User: An arginine in one loop of my target, an ATP-grasp domain-containing protein from Actinomycetes, meets acidic, aromatic and basic side chains of a 65-residue minibinder.

The target sequence is: MPPTIVFPRRLTASAQRVRDAADRRGLTTTSLPTSDVPGDLTADHLHAGPTFADAVAPGLGITLLEAPATWLADLPREYVGRTVTAMPVAEAWRLRSPAFVKSPNDKSMRAMIYTDGTRLPGADAVDGGTTVLVSEIVTFSAEYRFHLLDGAVRASSQYAADGALHVGPVPDVVLGRAGAMLADLAATLPSAIVVDLGDIDDGLVVVEANAAWASGTYAADPDRVLDVVLRAAGPADAVRADDRRFVRGLV

The starting binder is: MKTATLDFSQYKSPPHIEVYPKDEDGDTTIRLMFKKGKVQIYDIVLRADGGIDVYYNENLIQEVD

How do they fit together?

Advisor: Every structure and outcome here is computed, not measured. That arginine, target Arg10, forms salt bridges with binder Asp53 and Glu63, lies against Tyr55 and sits near the like charge of Arg47. Elsewhere, the binder's first strand runs along target Arg110, and its second reaches the target loop around Asp124. The starting design is the current lead until a variant outranks it.

User: Would changing binder Glu58 to Phe help or hurt the interaction?

Advisor: Hurt, according to the prediction. Glu58, in a binder loop, rests against target Gly49 and Thr51 and hydrogen bonds to the backbone of Thr51 and Phe52. The variant has no reliable pose. A carboxylate suits the exposed backbone NH groups at the start of a helix, so the likely problem is that a phenyl ring cannot replace those bonds.

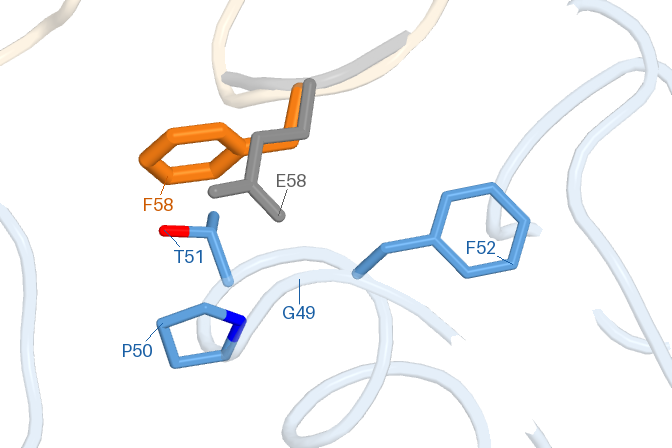
Binder Glu58 to Phe, laid onto the earlier pose, with the old side chain gray, the new one orange and target Gly49, Pro50, Thr51 and Phe52 blue. Dashes in these pictures mark polar contacts in a single prediction; only those that persist from model to model count as bonds in the text.

User: Characterise the effect of Met33 to Phe with Glu58 to His.

Advisor: Unfavourable: predicted binding suffers. Met33, on the second strand, touches target Ser108 and Ala125 in the current lead, but this variant cannot be placed with confidence. Losing the Glu58 carboxylate may matter again, though either substitution could be responsible.

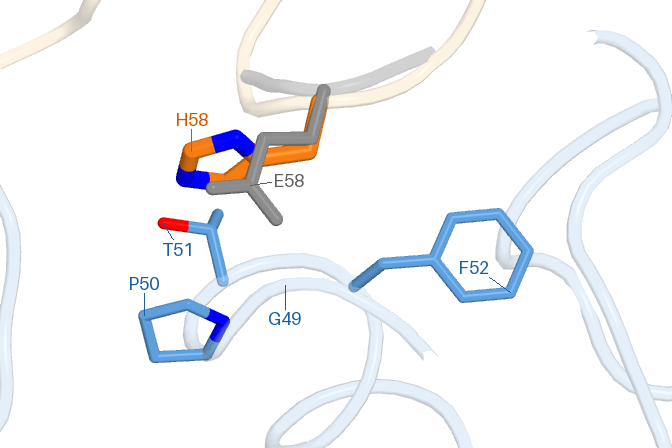
Glu58 to His, overlaid on the earlier pose beside target Gly49, Thr51 and Phe52.

User: I'm worried Ser13 to Tyr might wreck binding. Should I be?

Advisor: No, it seems to leave predicted binding alone. This loop serine only grazes target Asp124, and tyrosine does the same, so the ring apparently finds nothing more to hold. The current lead keeps serine.

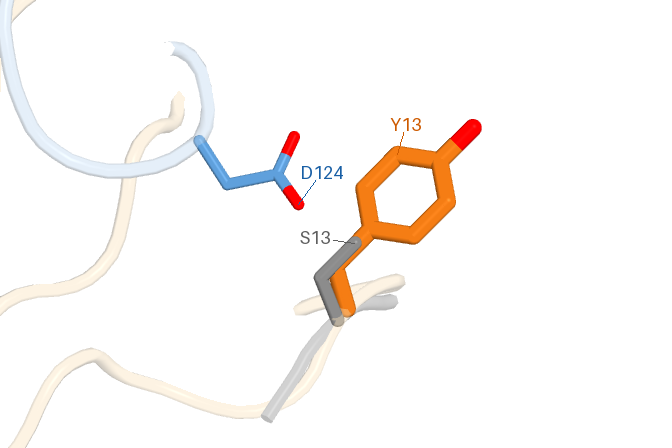
Ser13 to Tyr near target Asp124.

User: Suppose someone changes Tyr20 to Phe and Leu60 to Pro. Would that be an upgrade?

Advisor: No, a predicted downgrade. Tyr20, on the first strand, leans on target Arg110, while Leu60, on the fifth, skims target Arg9 and Arg10. No dependable pose emerges. Proline removes a backbone NH and could distort the strand, but the missing tyrosine hydroxyl could also contribute.

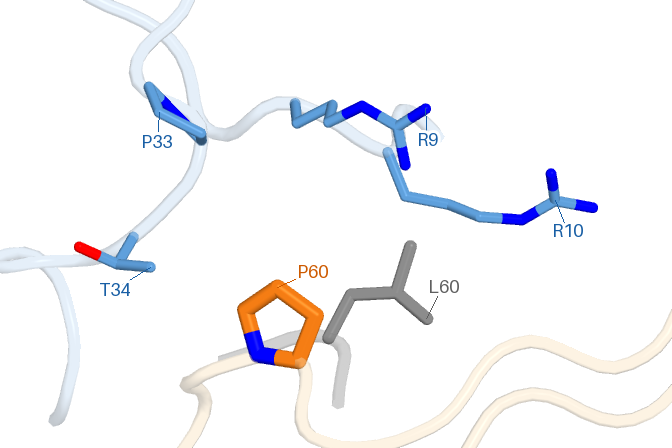
Leu60 to Pro with target Arg9, Arg10, Pro33 and Thr34.

User: Would Lys35 to Trp with Asn57 to Leu help or hurt?

Advisor: They are predicted to hurt. Lys35, on the second strand, lies against target Asp124 and hydrogen bonds to the backbone there and at Ala123. Loop residue Asn57 just brushes target Thr51. The variant's placement is uncertain, so it is only an inference that these polar surroundings disfavour one or both hydrophobic replacements.

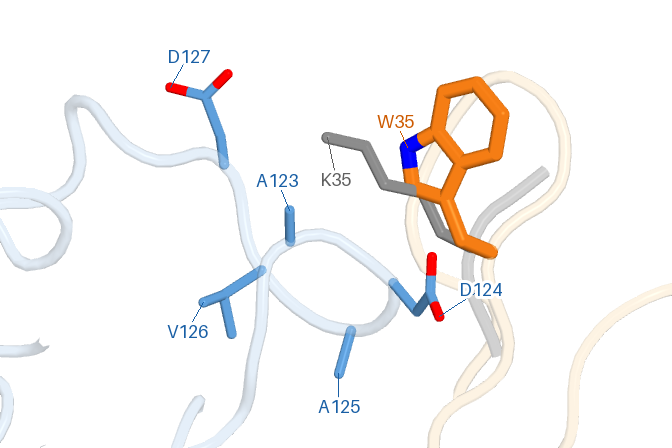
Lys35 to Trp, laid onto the earlier pose along target Ala123 through Asp127.

User: Characterise the effect of Glu58 to Ile.

Advisor: Unfavourable: modelled binding weakens, and the variant has no trustworthy pose. Isoleucine is smaller than phenylalanine but just as unable to hydrogen bond to the backbone of target Thr51 and Phe52. That points to the lost carboxylate more than to ring size.

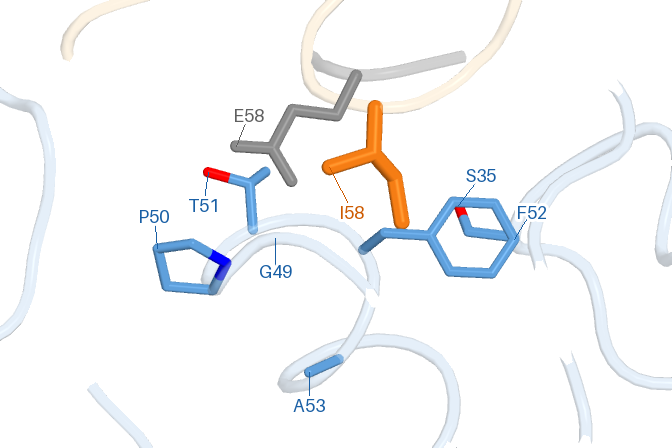
Glu58 to Ile, overlaid on the earlier pose near target Ser35 and Gly49 through Ala53.

User: I'm worried about His16 to Lys with Glu24 to Leu. Should I be?

Advisor: Yes, binding is predicted to worsen. His16, on the first strand, sits against target Pro121. Loop residue Glu24 forms a salt bridge with target Arg17 and touches Tyr218. The new contacts are unclear, but leucine cannot keep that bridge, and lysine adds positive charge facing an arginine-rich target. Either could explain the loss.

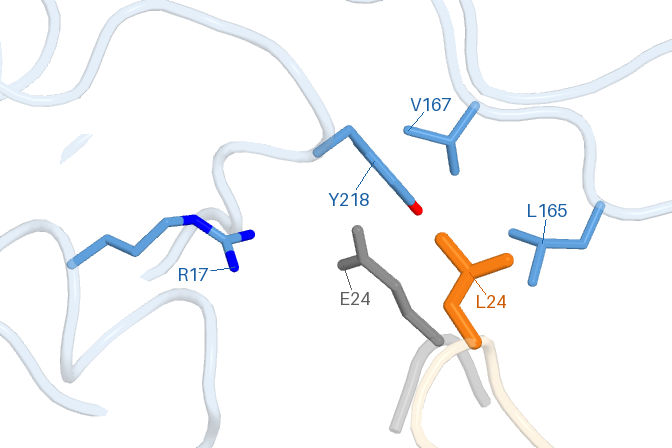
Glu24 to Leu, laid onto the earlier pose with target Arg17, Leu165, Val167 and Tyr218.

User: Suppose the substitution is Asn59 to Gln. Is that an upgrade?

Advisor: No, it is modelled as a downgrade. Asn59, on the fifth strand, fits against target Thr34 and Ser35, hydrogen bonding to the serine's backbone and side chain. Glutamine yields no convincing pose. It carries the same amide on a longer arm, which suggests that reach matters here.

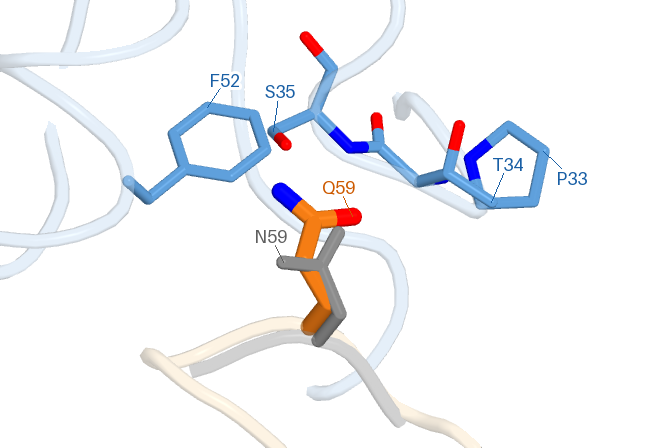
Asn59 to Gln beside target Pro33, Thr34, Ser35 and Phe52.

User: Would Asp53 to Glu help or hurt?

Advisor: Hurt, by the computed ranking. Asp53, on the fourth strand, pairs with target Arg10. Glutamate keeps the charge, yet the variant cannot be positioned reliably. The extra methylene may put the carboxylate out of line with the arginine.

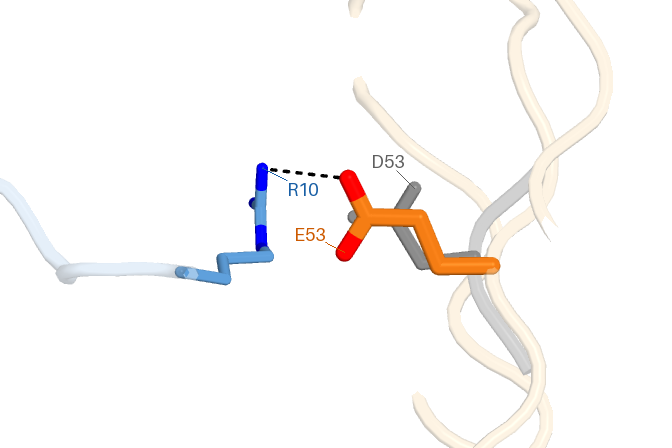
Asp53 to Glu next to target Arg10.

User: How would you characterise Leu60 to Val?

Advisor: Favourable: predicted binding improves. Where leucine hardly reaches target Arg9 and Arg10, valine settles against Arg10, and neighbouring binder Asn59 gains contact with target Phe52. Valine's branched side chain favours strands, so it may steady this segment in a way proline would not. This variant becomes the current lead.

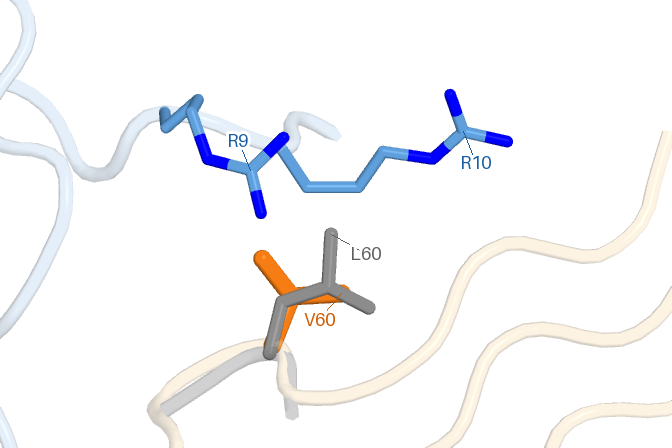
Leu60 to Val beside target Arg9 and Arg10.

User: I'm worried His16 to Phe with Glu63 to Ser might wreck binding. Should I be?

Advisor: Yes, predicted binding is far worse. His16 contacts target Pro121, and Glu63, on the fifth strand, forms salt bridges with target Arg9 and Arg10. Losing those bridges is a plausible cause in this design, but the variant has no clear pose and the substitutions cannot be separated.

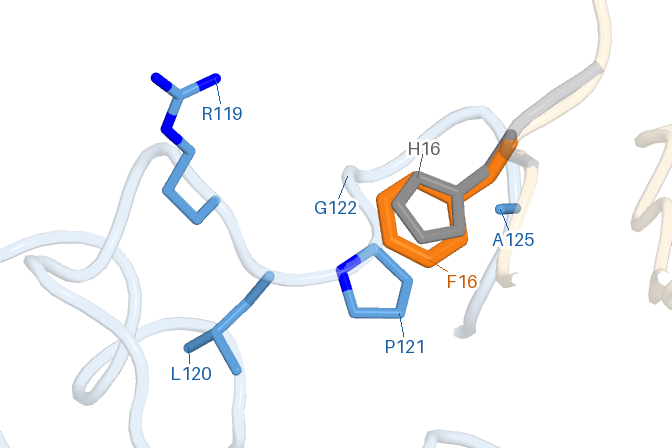
His16 to Phe, overlaid on the earlier pose near target Arg119, Leu120 and Pro121.

User: Suppose someone changes Asp65 to Ser. Would that be an upgrade?

Advisor: No, a downgrade is expected. The binder's terminal aspartate only brushes target Arg10, and serine makes no lasting target contact. So faint a contact explains little, although longer-range attraction to the arginine may be lost.

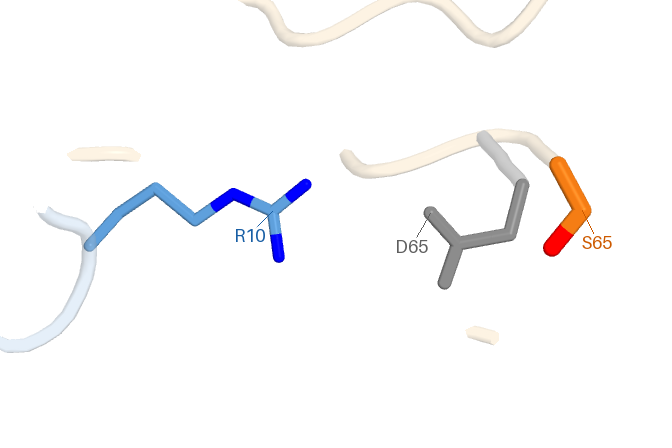
Asp65 to Ser near target Arg10.

User: Would Tyr20 to Glu help or hurt?

Advisor: It is predicted to hurt badly. Tyrosine lies against target Arg110, and although glutamate might seem a natural partner for arginine, the variant finds no well-defined pose. The broad ring probably supplies a contact surface that charge cannot replace.

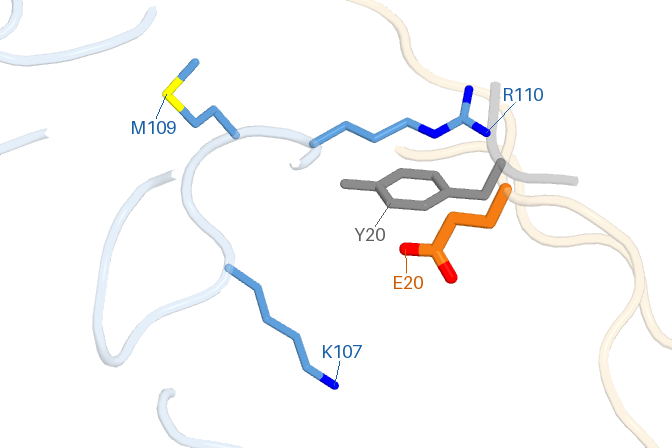
Tyr20 to Glu with target Lys107, Met109 and Arg110.

User: Characterise the effect of Glu18 to Ser.

Advisor: Strongly favourable: modelled binding is far better. Glu18, on the first strand, presses against target Met109 and Arg110 and hydrogen bonds to the Arg110 backbone. Serine keeps only the packing against Arg110. However, binder Arg31 now touches target Ser108 and bonds to its backbone, and binder Ser13 meets target Asp124, while binder Lys35 loses its bond to target Ala123. The smaller side chain may let the sheet seat better. Ser18 joins Val60 in the current lead.

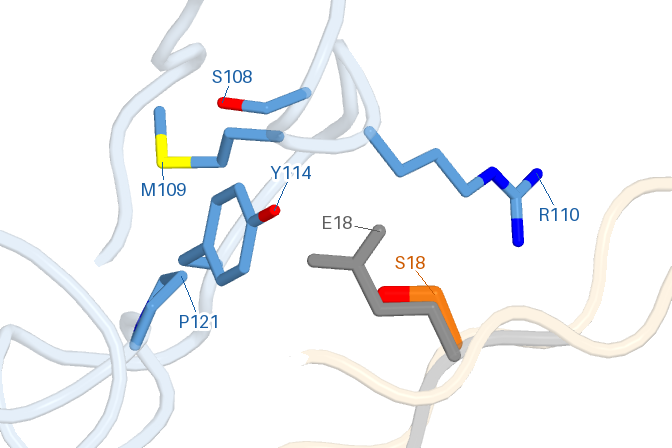
Glu18 to Ser among target Ser108, Met109, Arg110, Tyr114 and Pro121.

User: With Ser18 in place, should I worry about His16 to Phe with Glu63 to Ser?

Advisor: No, here the pair leaves predicted binding about the same. Phe16 extends its contact from target Pro121 to Arg119 and Leu120, while Ser63 gives up the salt bridges and scarcely reaches target Arg10. Binder Val39 gains contact with target Val126, and binder Arg31 loses its packing against target Ser108. Gains and losses may cancel, and the cost of this pair evidently depends on the surrounding design. Neither substitution is adopted here.

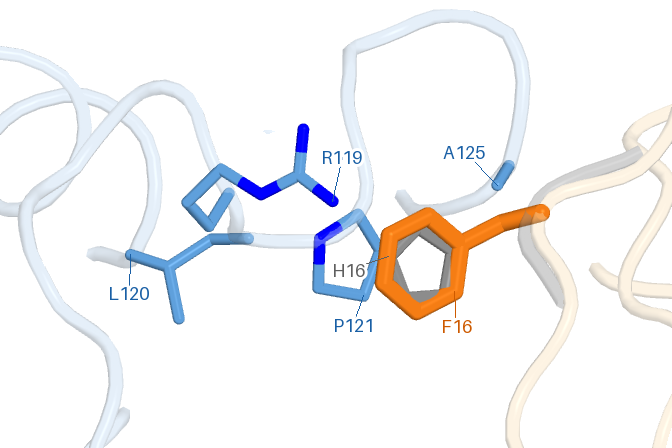
His16 to Phe beside target Arg119, Leu120, Pro121 and Ala125.

User: Suppose someone swaps Phe34 to Lys. Is that an upgrade?

Advisor: No, a computed downgrade. Phe34, on the second strand, only grazes target Asp124 and Ala125. Lysine gains a salt bridge to Asp124, and binder Val39 meets target Val126. But binder Ser13, Arg31 and Lys35 lose their packing against target Asp124, Ser108 and Val126, respectively. Phenylalanine may support the binder's own fold, which could matter more than the new bridge.

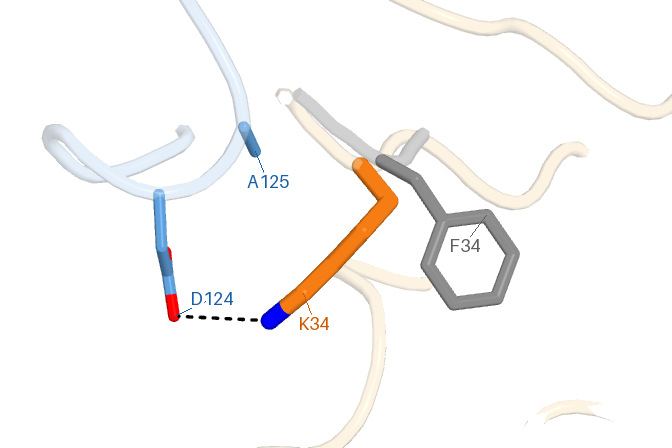
Phe34 to Lys near target Asp124 and Ala125.

User: Would Phe8 to Leu with His16 to Phe help or hurt?

Advisor: Help, the prediction says. Loop position 8 makes no persistent target contact with either side chain. Phe16 again spreads from target Pro121 to Arg119 and Leu120, this time with binder Glu63 retained. Binder Lys35 gains a salt bridge to target Asp127, and binder Val39 touches target Val126. A more hydrophobic ring plausibly suits the patch around Pro121, but Leu8 could contribute indirectly. Both enter the current lead.

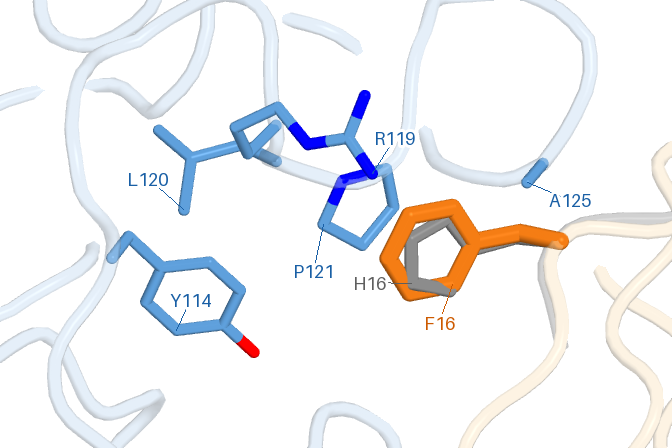
His16 to Phe with target Tyr114, Arg119, Leu120, Pro121 and Ala125.

User: Characterise the effect of Tyr20 to Phe with Glu58 to Asp.

Advisor: Very unfavourable: predicted binding suffers greatly. In the current lead, Tyr20 also hydrogen bonds to the backbone of target Arg110. Phenylalanine keeps the packing but loses that bond, and binder Arg31 loses its bond to the target Ser108 backbone. Asp58 still bonds to the backbone of target Thr51 and Phe52, trading contact with Gly49 for Phe52. The missing hydroxyl is a reasonable suspect, though the shorter acid could also shift the binder.

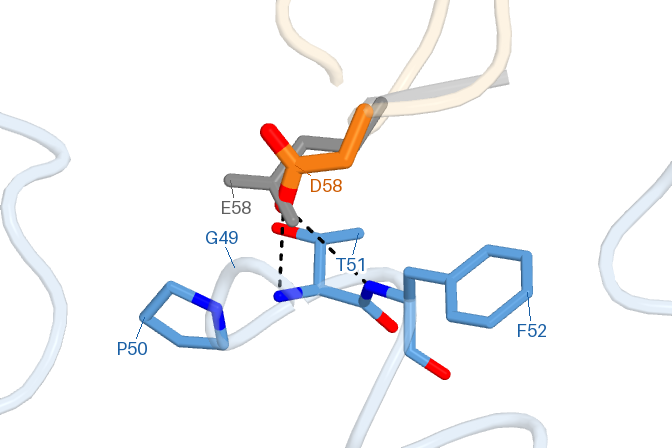
Glu58 to Asp beside target Gly49, Pro50, Thr51 and Phe52.

User: Which design comes out best overall?

Advisor: The one carrying Phe8 to Leu, His16 to Phe, Glu18 to Ser and Leu60 to Val. Its predicted binding is far better than the starting design's, and its interface is modelled with confidence.

Its sequence is: MKTATLDLSQYKSPPFISVYPKDEDGDTTIRLMFKKGKVQIYDIVLRADGGIDVYYNENVIQEVD

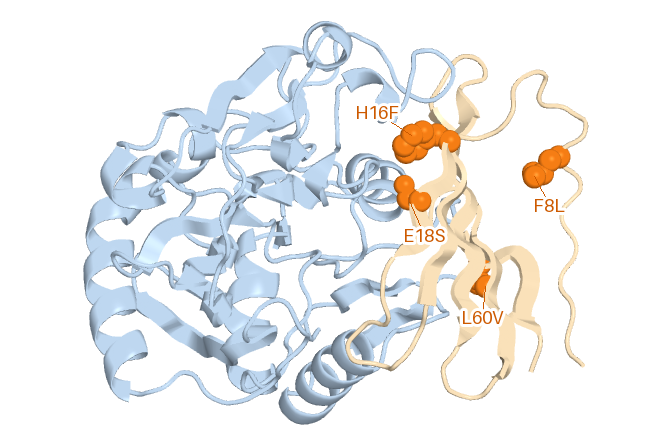
The whole final complex, with the target pale blue, the binder pale orange and the side chains that differ from the start as orange spheres.

User: What does this target want from a binder?

Advisor: The predictions favour acids facing the target's arginines: binder Asp53 and Glu63 at Arg10, Glu63 also at Arg9, and Glu24 at Arg17, with Asp65 kept at the terminus. They favour polar groups of a particular reach, with binder Glu58 bonding to the backbone of target Thr51 and Phe52, and binder Asn59 to target Ser35. Beside them, binder position 60 does best with a compact valine.

On the binder's first strand, they favour a small serine at 18 and tyrosine at 20 against target Arg110, and probably phenylalanine at 16 over target Pro121. On the second, Arg31 and Lys35 supply hydrogen bonds to the target's loops.

They argue against hydrophobic side chains at binder position 58, longer ones at 53 or 59, glutamate at 20 and lysine at 34. Offering an opposite charge is not enough to improve predicted binding when it replaces a useful ring.